# Designing an antibody Fv against Cx9C motif-containing protein 4

The target is mitochondrial Cx9C motif-containing protein 4 from Microbotryum, possibly a single domain of it.

Target sequence: MAVSDNPPCQSEACAIQDCLMAKNYQETQCQDVIDRLYQCCEKMIKQNGTSTACPKPSVVDRKLREIKERK

Starting Fv, numbered sequentially along each chain: VH: EVQLVESGGGLVQPKGSLKLSCAASGFTFDDYSMNWVRQAPGKGLEWVARILSELFLGVTYYADSVKDRFTISRDDSQSMLYLQMNNLKTEDTAMYYCVRYHYDYWGQGTSVTVSS VL: DIQMTQSPASLSASVGETVTITCRASGNIDEYLAWFQQKQGKSPQLLVYNADNLADGVPSRFSGSGSGTQYSLKINSLQPEDFGSYYCQHRYGKPKTFGGGTKLEIK

In silico complex, binder last:
């Protein structure tokens, strides 16, 4: 995960665009790439950082709980 | 229940500007991609623009007919969707619908008339 | 961009009849196709998504089918409330293009 990016997690955010293009803009087919972005954003937040490549912290926190509850 | 309520339509002259609003309620707005769809009087449906949810970082897409003139935006804290329409043309005259993600919920629409 | 051709443009039928409306895409849309009903003076309502999945609350007399470039909406045993306009929409790629519509009228 690229918390060392500038901005942090930019590689993961860019991968979302790559996935949308590859999957003909089928948003539901990009869940794995989305999960990786949220994992990167969690790591960045734990290091007291911020990034324009990340959603708002409240959204990150909510979605990470949802990912944890997924089977 | 899901509700979508559009406002801000009206009569405007060509080359003018207008901003449409859509108030959303009954669902977690920031989880949903949103659309504007329009229908000219007596005509079919035309997709105008889409803004993805914050999960997809709010990426936007536009129909070619409105690209560079219209801007879709959202305010997730207020559960609001917007359409800023600039350099309006008579061809933009239509009922404008606020539409949720899978097109499963539509507002009642707001009417825009572009006329001299 | 993928173009949608919907046929027929208008259709007259009687209550109790079965009708079929078709959409042809100019390229493969991989079953990313939806059907909508719009009654006079009302907003459209979703009937079918992903070619053959009924939306919640839609009567089972509606069915969608198709693949590749050819898709159909079938309405069995027409009811008075089914008259109105019908639209297909592809969701393949960035544009979410609608077909031209079919006006279904009582005979």
């Amino acid at each position: 995960m690229a918390v060392s990016d500038n901005p942090p997690c930019q590689s993961e955010a860019c991968a979302i665009q790559d996935c949308l293009m590859a999957k003909n803009y089928q948003e539901t087919q990009c869940q794995d790439v989305i999960d990786r972005l949220y994992q990167c954003c969690e790591k960045m937040i734990k290091q007291n950082g911020t990034s324009t490549a990340c959603p708002k912290p409240s959204v990150v926190d909510r979605k990470l709980r949802e990912i944890k509850e997924r089977k | 229940e899901v509700q979508l309520v559009e406002s801000g339509g009206g009569l405007v002259q060509p080359k003018g500007s207008l901003k449409l609003s859509c108030a959303a309620s009954g669902f977690t707005f920031d989880d949903y991609s949103m659309n504007w769809v329009r229908q000219a009087p007596g005509k079919g449906l035309e997709w105008v623009a889409r803004i993805l949810s914050e999960l997809f970082l709010g990426v936007t897409y536009y129909a070619d007919s409105v690209k560079d003139r219209f801007t879709i935006s959202r305010d997730d804290s207020q559960s609001m969707l917007y359409l800023q329409m600039n350099n309006l043309k008579t061809e933009d005259t239509a009922m404008y619908y606020c539409v949720r993600y899978h097109y499963d919920y539509w507002g009642q629409g707001t009417s825009v008339t572009v006329s001299s | 961009d993928i173009q949608m051709t919907q046929s027929p443009a208008s259709l007259s039928a009687s209550v109790g009849e079965t009708v079929t409306i078709t959409c042809r895409a100019s390229g493969n849309i991989d079953e990313y196709l939806a059907w909508f009903q719009q009654k006079q003076g009302k907003s459209p309502q979703l009937l079918v998504y992903n070619a053959d999945n009924l939306a919640d609350g839609v009567p089972s007399r509606f069915s969608g089918s198709g693949s590749g470039t050819q898709y159909s909406l079938k309405i069995n045993s027409l009811q008075p409330e089914d008259f109105g306009s019908y639209y297909c929409q592809h969701r393949y790629g960035k544009p979410k293009t609608f077909g031209g519509g079919t006006k279904l009228e009582i005979k």

Every structure and outcome here is a computer prediction, not an experimental measurement.

## Trial 1: heavy-chain D31Q, E54Q, L55W; light-chain Y92R

Problem: What happens when two acids become amides, a leucine grows to tryptophan and a tyrosine becomes arginine?

Solution: Predicted binding is sharply reduced, and the Fv cannot be placed reliably. Heavy-chain D31 forms salt bridges with target R62 and K63, which neutral glutamine cannot keep. Tryptophan may also crowd target Y38 and K63, where heavy-chain L55 rests. The starting design stays.

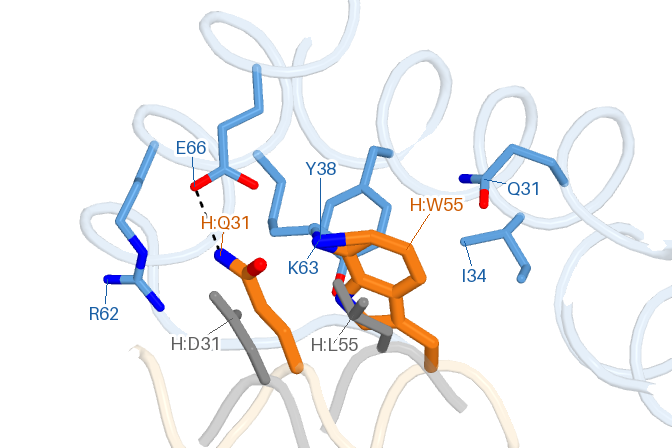
Heavy-chain L55W and D31Q near target Y38, R62 and K63, with old side chains gray, new ones orange and target residues blue. Each close-up shows one of several predicted models, with close polar atoms joined by dashes; only those that persist from model to model count as bonds in the text.

## Trial 2: heavy-chain D30E, L55D

Problem: How does the Fv fare with a longer acid in CDR-H1 and a new acid in CDR-H2?

Solution: It far outperforms the start in silico, and both substitutions are kept. Heavy-chain E30 preserves the salt bridge to target R62. Where leucine only leaned against target Y38 and K63, heavy-chain D55 hydrogen-bonds to the first, pairs with the charge of the second and touches I34. A carboxylate appears to suit these polar partners.

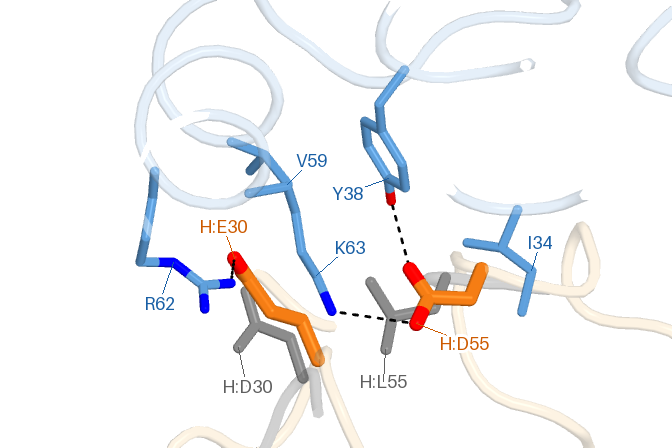
Heavy-chain L55D and D30E with target I34, Y38, R62 and K63.

## Trial 3: heavy-chain E54V; light-chain D30K, G93L

Problem: What comes of adding two aliphatic side chains and reversing a CDR-L1 charge?

Solution: Predicted binding is improved, and all three carry forward. Heavy-chain E54 touches target P55, whereas valine covers both P55 and V59, a plausible nonpolar match. Heavy-chain L57 now reaches target P55 too. Light-chain L93 trades glycine's backbone hydrogen bond with target N24 for packing against it, and light-chain K30 grazes the same residue. The gain cannot be assigned to one substitution.

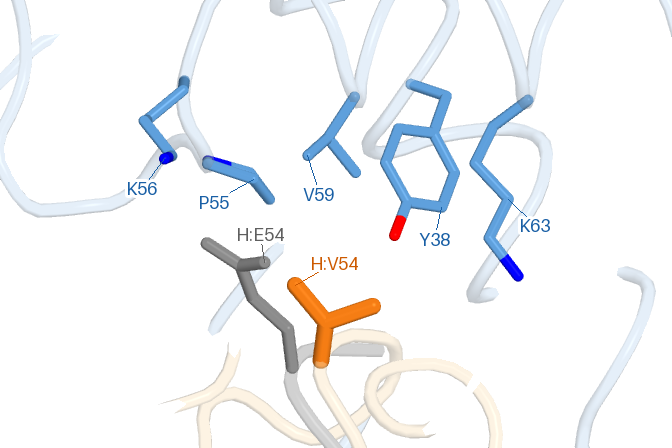
Heavy-chain E54V beside target P55 and V59.

## Trial 4: heavy-chain L52R, F56S, Y101M; light-chain K96L

Problem: Can serine stand in for a CDR-H2 phenylalanine while three other side chains change?

Solution: The variant badly underperforms the best design so far in silico, with no dependable binding mode, and is dropped. Heavy-chain F56 nestles among target I16, L20, E27, C30 and I34. Serine is probably too small and polar for this largely hydrophobic site. The other three replaced residues only brush the target.

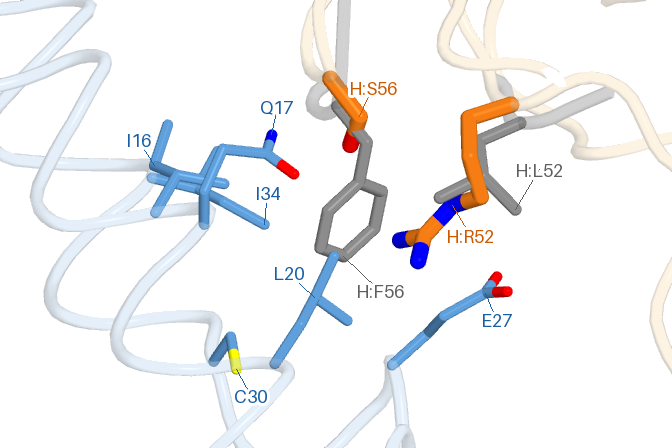
Heavy-chain F56S and L52R, overlaid on the earlier design's pose, near target I16, L20, E27 and I34.

## Trial 5: heavy-chain D55N, L57V, Y101N; light-chain Y92K

Problem: What if an aspartate loses its charge, a leucine shortens and two tyrosines go?

Solution: Predicted binding falls steeply, leaving the complex uncertain, so nothing is kept. Asparagine cannot reproduce the salt bridge from heavy-chain D55 to target K63. Valine may fall short of target A13, L37 and P55, which heavy-chain L57 reaches, and the light chain loses the tyrosine that hydrogen-bonds to target N24.

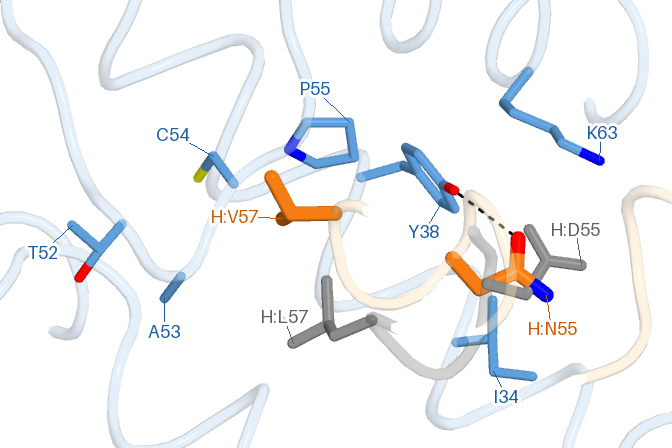
Heavy-chain D55N and L57V near target Y38, P55 and K63.

## Trial 6: heavy-chain L52I; light-chain L93F

Problem: Does it matter if two leucines become other hydrophobic residues?

Solution: Predicted binding is greatly reduced, no clear docking emerges, and the pair is discarded. Heavy-chain L52 lies lightly against target L20 and E27, and light-chain L93 against N24. Altered branching or a bulky ring could disturb the fit, but these modest contacts do not explain so large a loss.

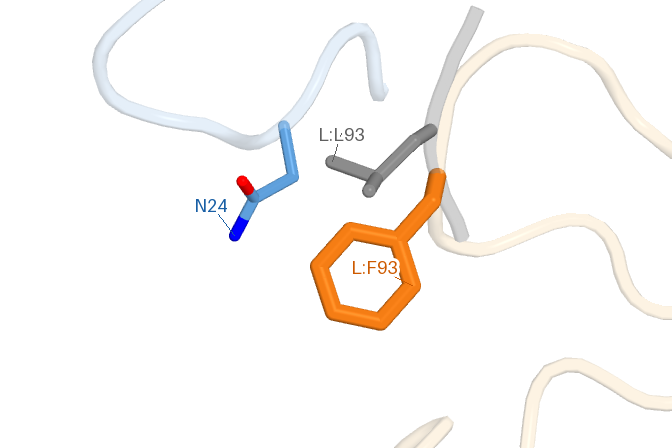
Light-chain L93F beside target N24.

## Trial 7: heavy-chain D31E, S33T; light-chain Y92H

Problem: How do three fairly conservative substitutions behave together?

Solution: They perform much worse in silico, lose a well-defined complex and are rejected. Heavy-chain D31 bridges target R62 and K63 while lying near E66, so a longer acid might meet more repulsion. Threonine's methyl could disrupt the hydrogen bond from heavy-chain S33 to target E27, and histidine may miss light-chain Y92's partner, target N24.

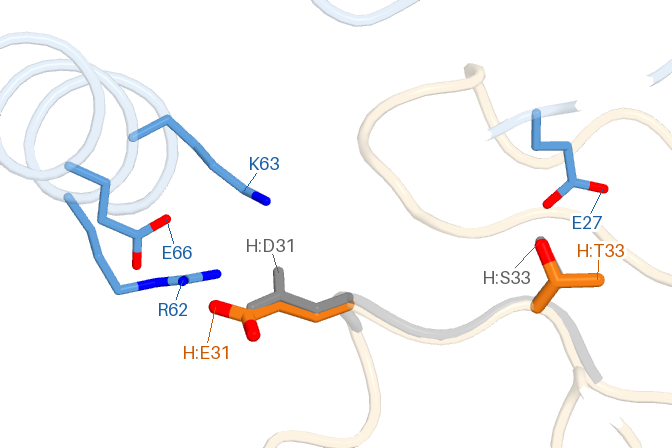
Heavy-chain D31E and S33T, overlaid on the earlier design's pose, with target E27, R62, K63 and E66.

## Trial 8: heavy-chain E30F, Y101H

Problem: What follows from phenylalanine in CDR-H1 and histidine in CDR-H3?

Solution: A large drop in predicted binding follows, with the Fv's position unresolved, and neither is retained. Phenylalanine cannot replace heavy-chain E30's salt bridge to target R62. That seems the likelier cost, since heavy-chain Y101 only skims target E27 and T28, though neither substitution is tested alone.

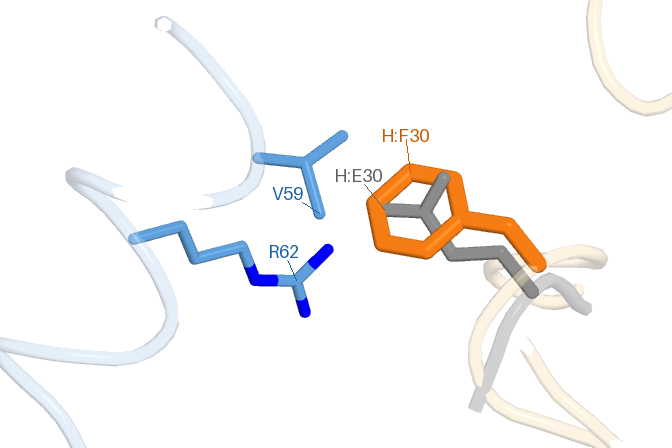
Heavy-chain E30F near target V59 and R62.

## Trial 9: heavy-chain V59I, Y101F; light-chain K94E

Problem: What is the effect of adding a methylene, removing a hydroxyl and reversing a CDR-L3 charge?

Solution: Predicted binding is strongly reduced, and the variant is set aside. Heavy-chain I59 sits more firmly against target Q17, heavy-chain F101 does so against E27 and T28, and light-chain E94 still touches Y25. However, the salt bridge from heavy-chain R50 to target E27 disappears, and the extra packing apparently cannot compensate.

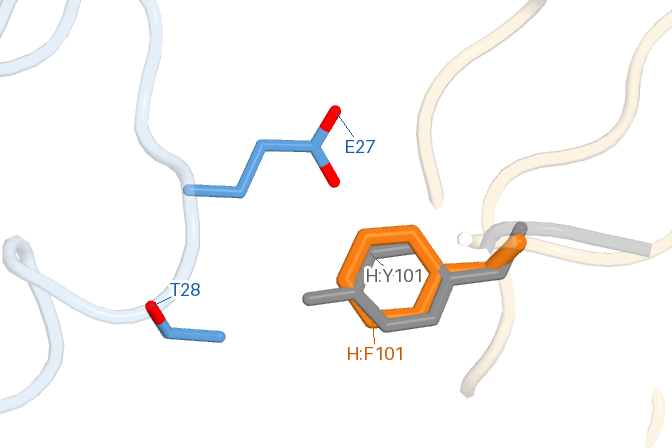
Heavy-chain Y101F beside target E27 and T28.

## Trial 10: heavy-chain T28Y, V54I, F56D; light-chain K94R

Problem: How does an acid at heavy-chain position 56 fare alongside three larger side chains?

Solution: The design underperforms heavily in silico, lacks a trustworthy placement and is dropped. Aspartate would put a charge among target I16, L20 and I34, next to the acidic E27, in place of a well-packed ring. That probably outweighs the milder changes beside target P55, R62 and Y25.

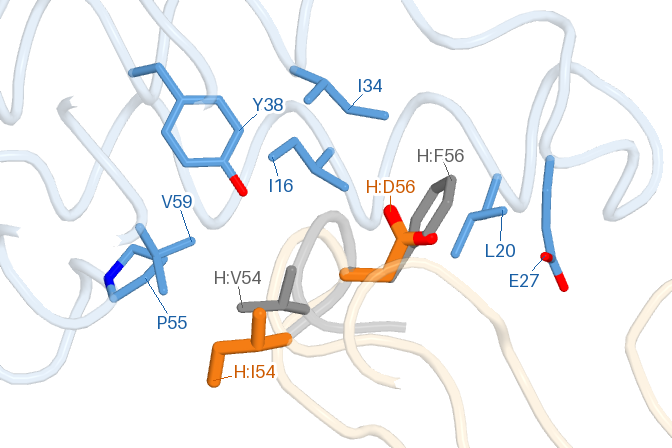
Heavy-chain F56D and V54I, overlaid on the earlier design's pose, near target L20, E27, I34 and P55.

## Trial 11: heavy-chain D31E, S33R, F56V, Y101R

Problem: What do two arginines, a longer acid and a smaller hydrophobe achieve?

Solution: Predicted binding is much weaker, no convincing complex forms, and none is kept. Arginines at heavy-chain 33 and 101 might complement target E27, but heavy-chain R50 already pairs with it, and they could crowd the site. Valine probably also underfills the space that heavy-chain F56 occupies.

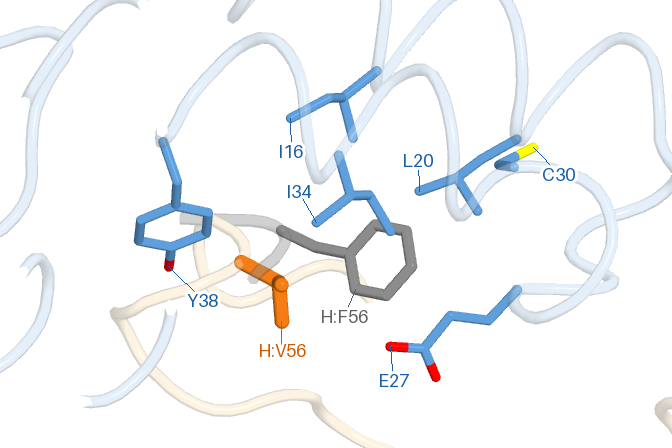
Heavy-chain F56V among target I16, L20, C30 and I34.

## Trial 12: heavy-chain D31R; light-chain Y92F

Problem: What happens when a CDR-H1 charge flips and a CDR-L3 tyrosine loses its hydroxyl?

Solution: The variant falls far behind in silico, its orientation undetermined, and is rejected. Arginine faces target R62 and K63 with like charge, likely turning attraction into repulsion despite the nearby E66. Light-chain F92 also has no hydroxyl to offer target N24.

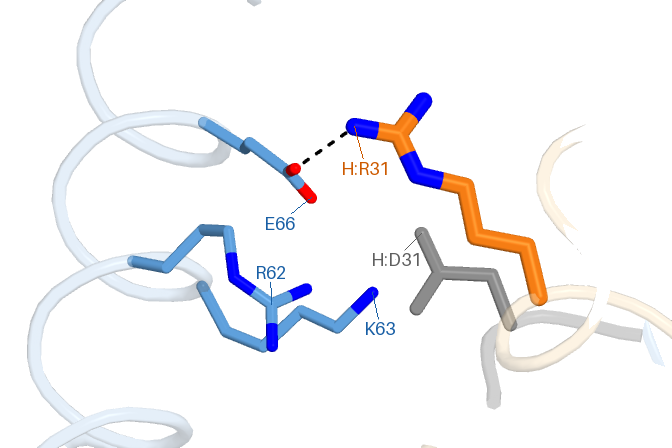
Heavy-chain D31R with target R62, K63 and E66.

## Trial 13: heavy-chain V54M, V59S; light-chain K30H, R91Y

Problem: How does the Fv respond when two valines and two basic residues are replaced?

Solution: Predicted binding drops substantially, so the best design so far stands. Heavy-chain S59 gains a hydrogen bond to target Q17, and light-chain Y91 keeps the backbone bond to Q26. Yet heavy-chain M54 misses target V59, heavy-chain L57 leaves P55, and light-chain H30 drifts from N24. Thinner nonpolar packing may account for the decline.

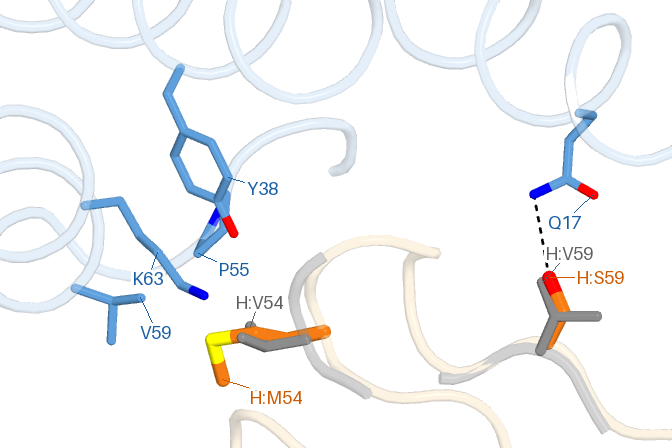
Heavy-chain V54M and V59S near target Q17, P55 and V59.

## Trial 14: heavy-chain V54D, F56I; light-chain Y32G, K94Y

Problem: What results from exchanging two aromatics for smaller residues while adding an acid and a tyrosine?

Solution: Predicted binding is severely reduced, the docking is unreliable, and all four are discarded. Glycine removes light-chain Y32's packing with target Q26 and its hydrogen bond to Q29. On the heavy chain, D54 would put charge beside nonpolar target P55 and V59, and I56 lacks phenylalanine's broad face.

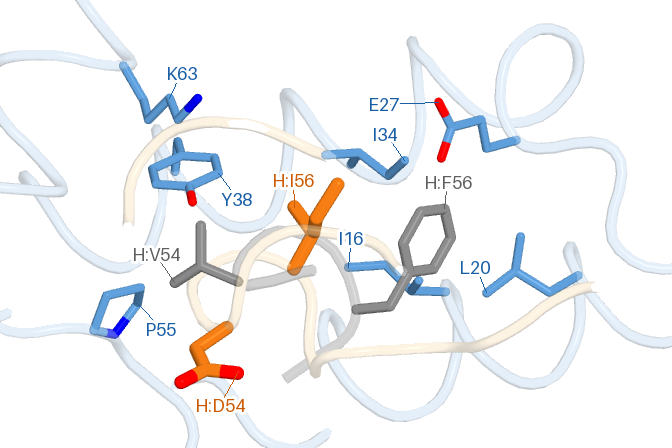
Heavy-chain F56I and V54D near target L20, I34 and P55.

## Trial 15: heavy-chain G58Y, H102L, Y103F; light-chain E31G

Problem: What do four substitutions spread across CDR-H2, CDR-H3 and CDR-L1 do?

Solution: They outperform the best design so far in silico and are all kept. None makes steady target contact, before or after. Elsewhere, heavy-chain L52 settles against target E27 and light-chain L93 against Y25, while light-chain Y92 loses its hydrogen bond to N24. The contacts give no clear explanation, though the loops may have shifted.

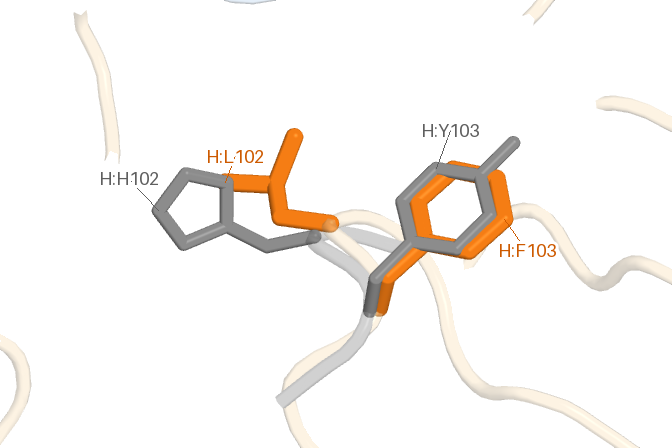
Heavy-chain H102L and Y103F, with no target residue close enough to draw.

## Trial 16: heavy-chain V59L; light-chain L93N

Problem: What if a valine lengthens and a leucine turns polar?

Solution: Predicted binding is essentially unchanged, and neither is adopted. Light-chain N93 loses the backbone hydrogen bond that L93 now makes to target N24, and only grazes N24 and Y25. Heavy-chain L59 presses closer to target Q17, and light-chain Y92 regains its bond to N24, so the effects may cancel.

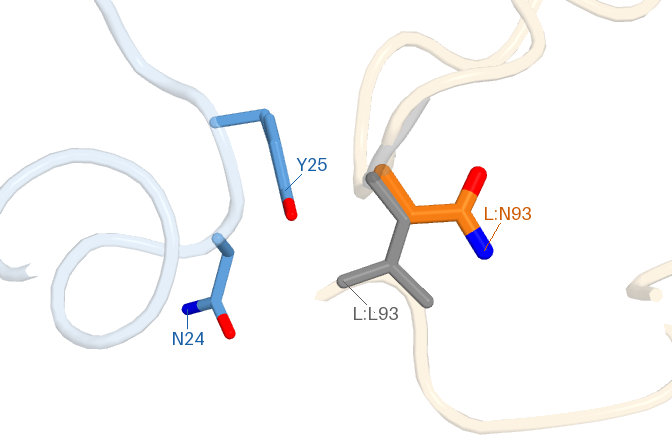
Light-chain L93N beside target N24 and Y25.

## Trial 17: heavy-chain E30D, D55L

Problem: What happens when these two positions return to their starting residues?

Solution: The reversion underperforms by a wide margin in silico and is dropped. Heavy-chain D30 bridges both target R62 and K63, but heavy-chain L55 merely rests against I34, Y38 and K63, giving up its hydrogen bond and salt bridge. Other contacts shift both ways. With trial 2, this supports the E30 and D55 pair, and the contacts suggest that D55 matters more.

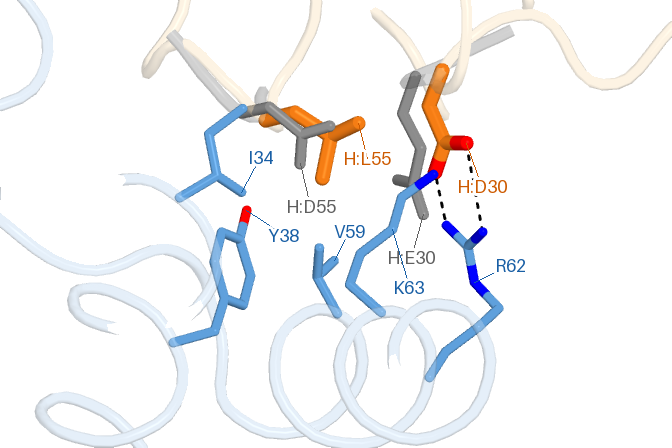
Heavy-chain D55L and E30D with target Y38, R62 and K63.

## Trial 18: heavy-chain V59H; light-chain Y32H, R91S

Problem: How do two histidines and a serine affect the design?

Solution: It performs about equally in silico, so the substitutions are not kept. Light-chain H32 hydrogen-bonds to target Q26, whereas tyrosine bonded to Q29. Light-chain S91 retains the bond to Q26, which uses its backbone and so plausibly tolerates other side chains. Heavy-chain H59, like valine, just brushes target Q17.

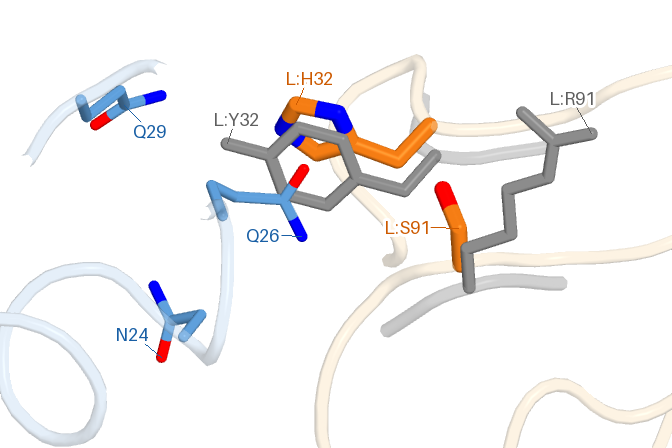
Light-chain Y32H and R91S near target Q26 and Q29.

## What the target wants from a binder

The best design overall comes from trial 15. It carries heavy-chain D30E, E54V, L55D, G58Y, H102L and Y103F, with light-chain D30K, E31G and G93L. Its interface is confidently modelled, and its predicted binding far exceeds that of the start.

Final design: VH: EVQLVESGGGLVQPKGSLKLSCAASGFTFEDYSMNWVRQAPGKGLEWVARILSVDFLYVTYYADSVKDRFTISRDDSQSMLYLQMNNLKTEDTAMYYCVRYLFDYWGQGTSVTVSS VL: DIQMTQSPASLSASVGETVTITCRASGNIKGYLAWFQQKQGKSPQLLVYNADNLADGVPSRFSGSGSGTQYSLKINSLQPEDFGSYYCQHRYLKPKTFGGGTKLEIK

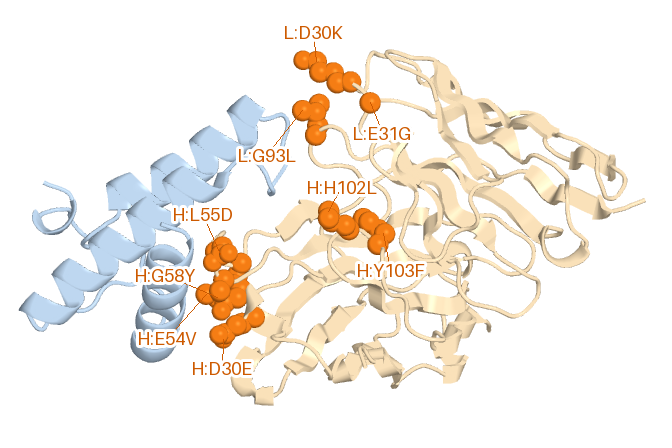
The final complex, with the target pale blue, the Fv pale orange and side chains that differ from the start as orange spheres.

The predictions favor acids at heavy-chain 30, 31 and 55, facing helical target R62 and K63, with D55 also bonding to Y38. They favor a large aromatic at heavy-chain 56, among target I16, L20, C30 and I34, and aliphatic residues at heavy-chain 54 and 57 around target P55. Target E27 is met by a positive charge from heavy-chain R50 and a small hydrogen-bonding side chain at heavy-chain 33.

The light chain holds the target's N24 to Q29 loop through Y32 and residues 91 to 94. Here the predictions allow some freedom, including histidine at 32 with serine at 91, or asparagine at 93.

They disfavor designs that remove the acids, shrink heavy-chain F56 or break the salt bridge to target E27, even when contacts appear elsewhere. Because every trial combines substitutions, each single-position preference remains an inference.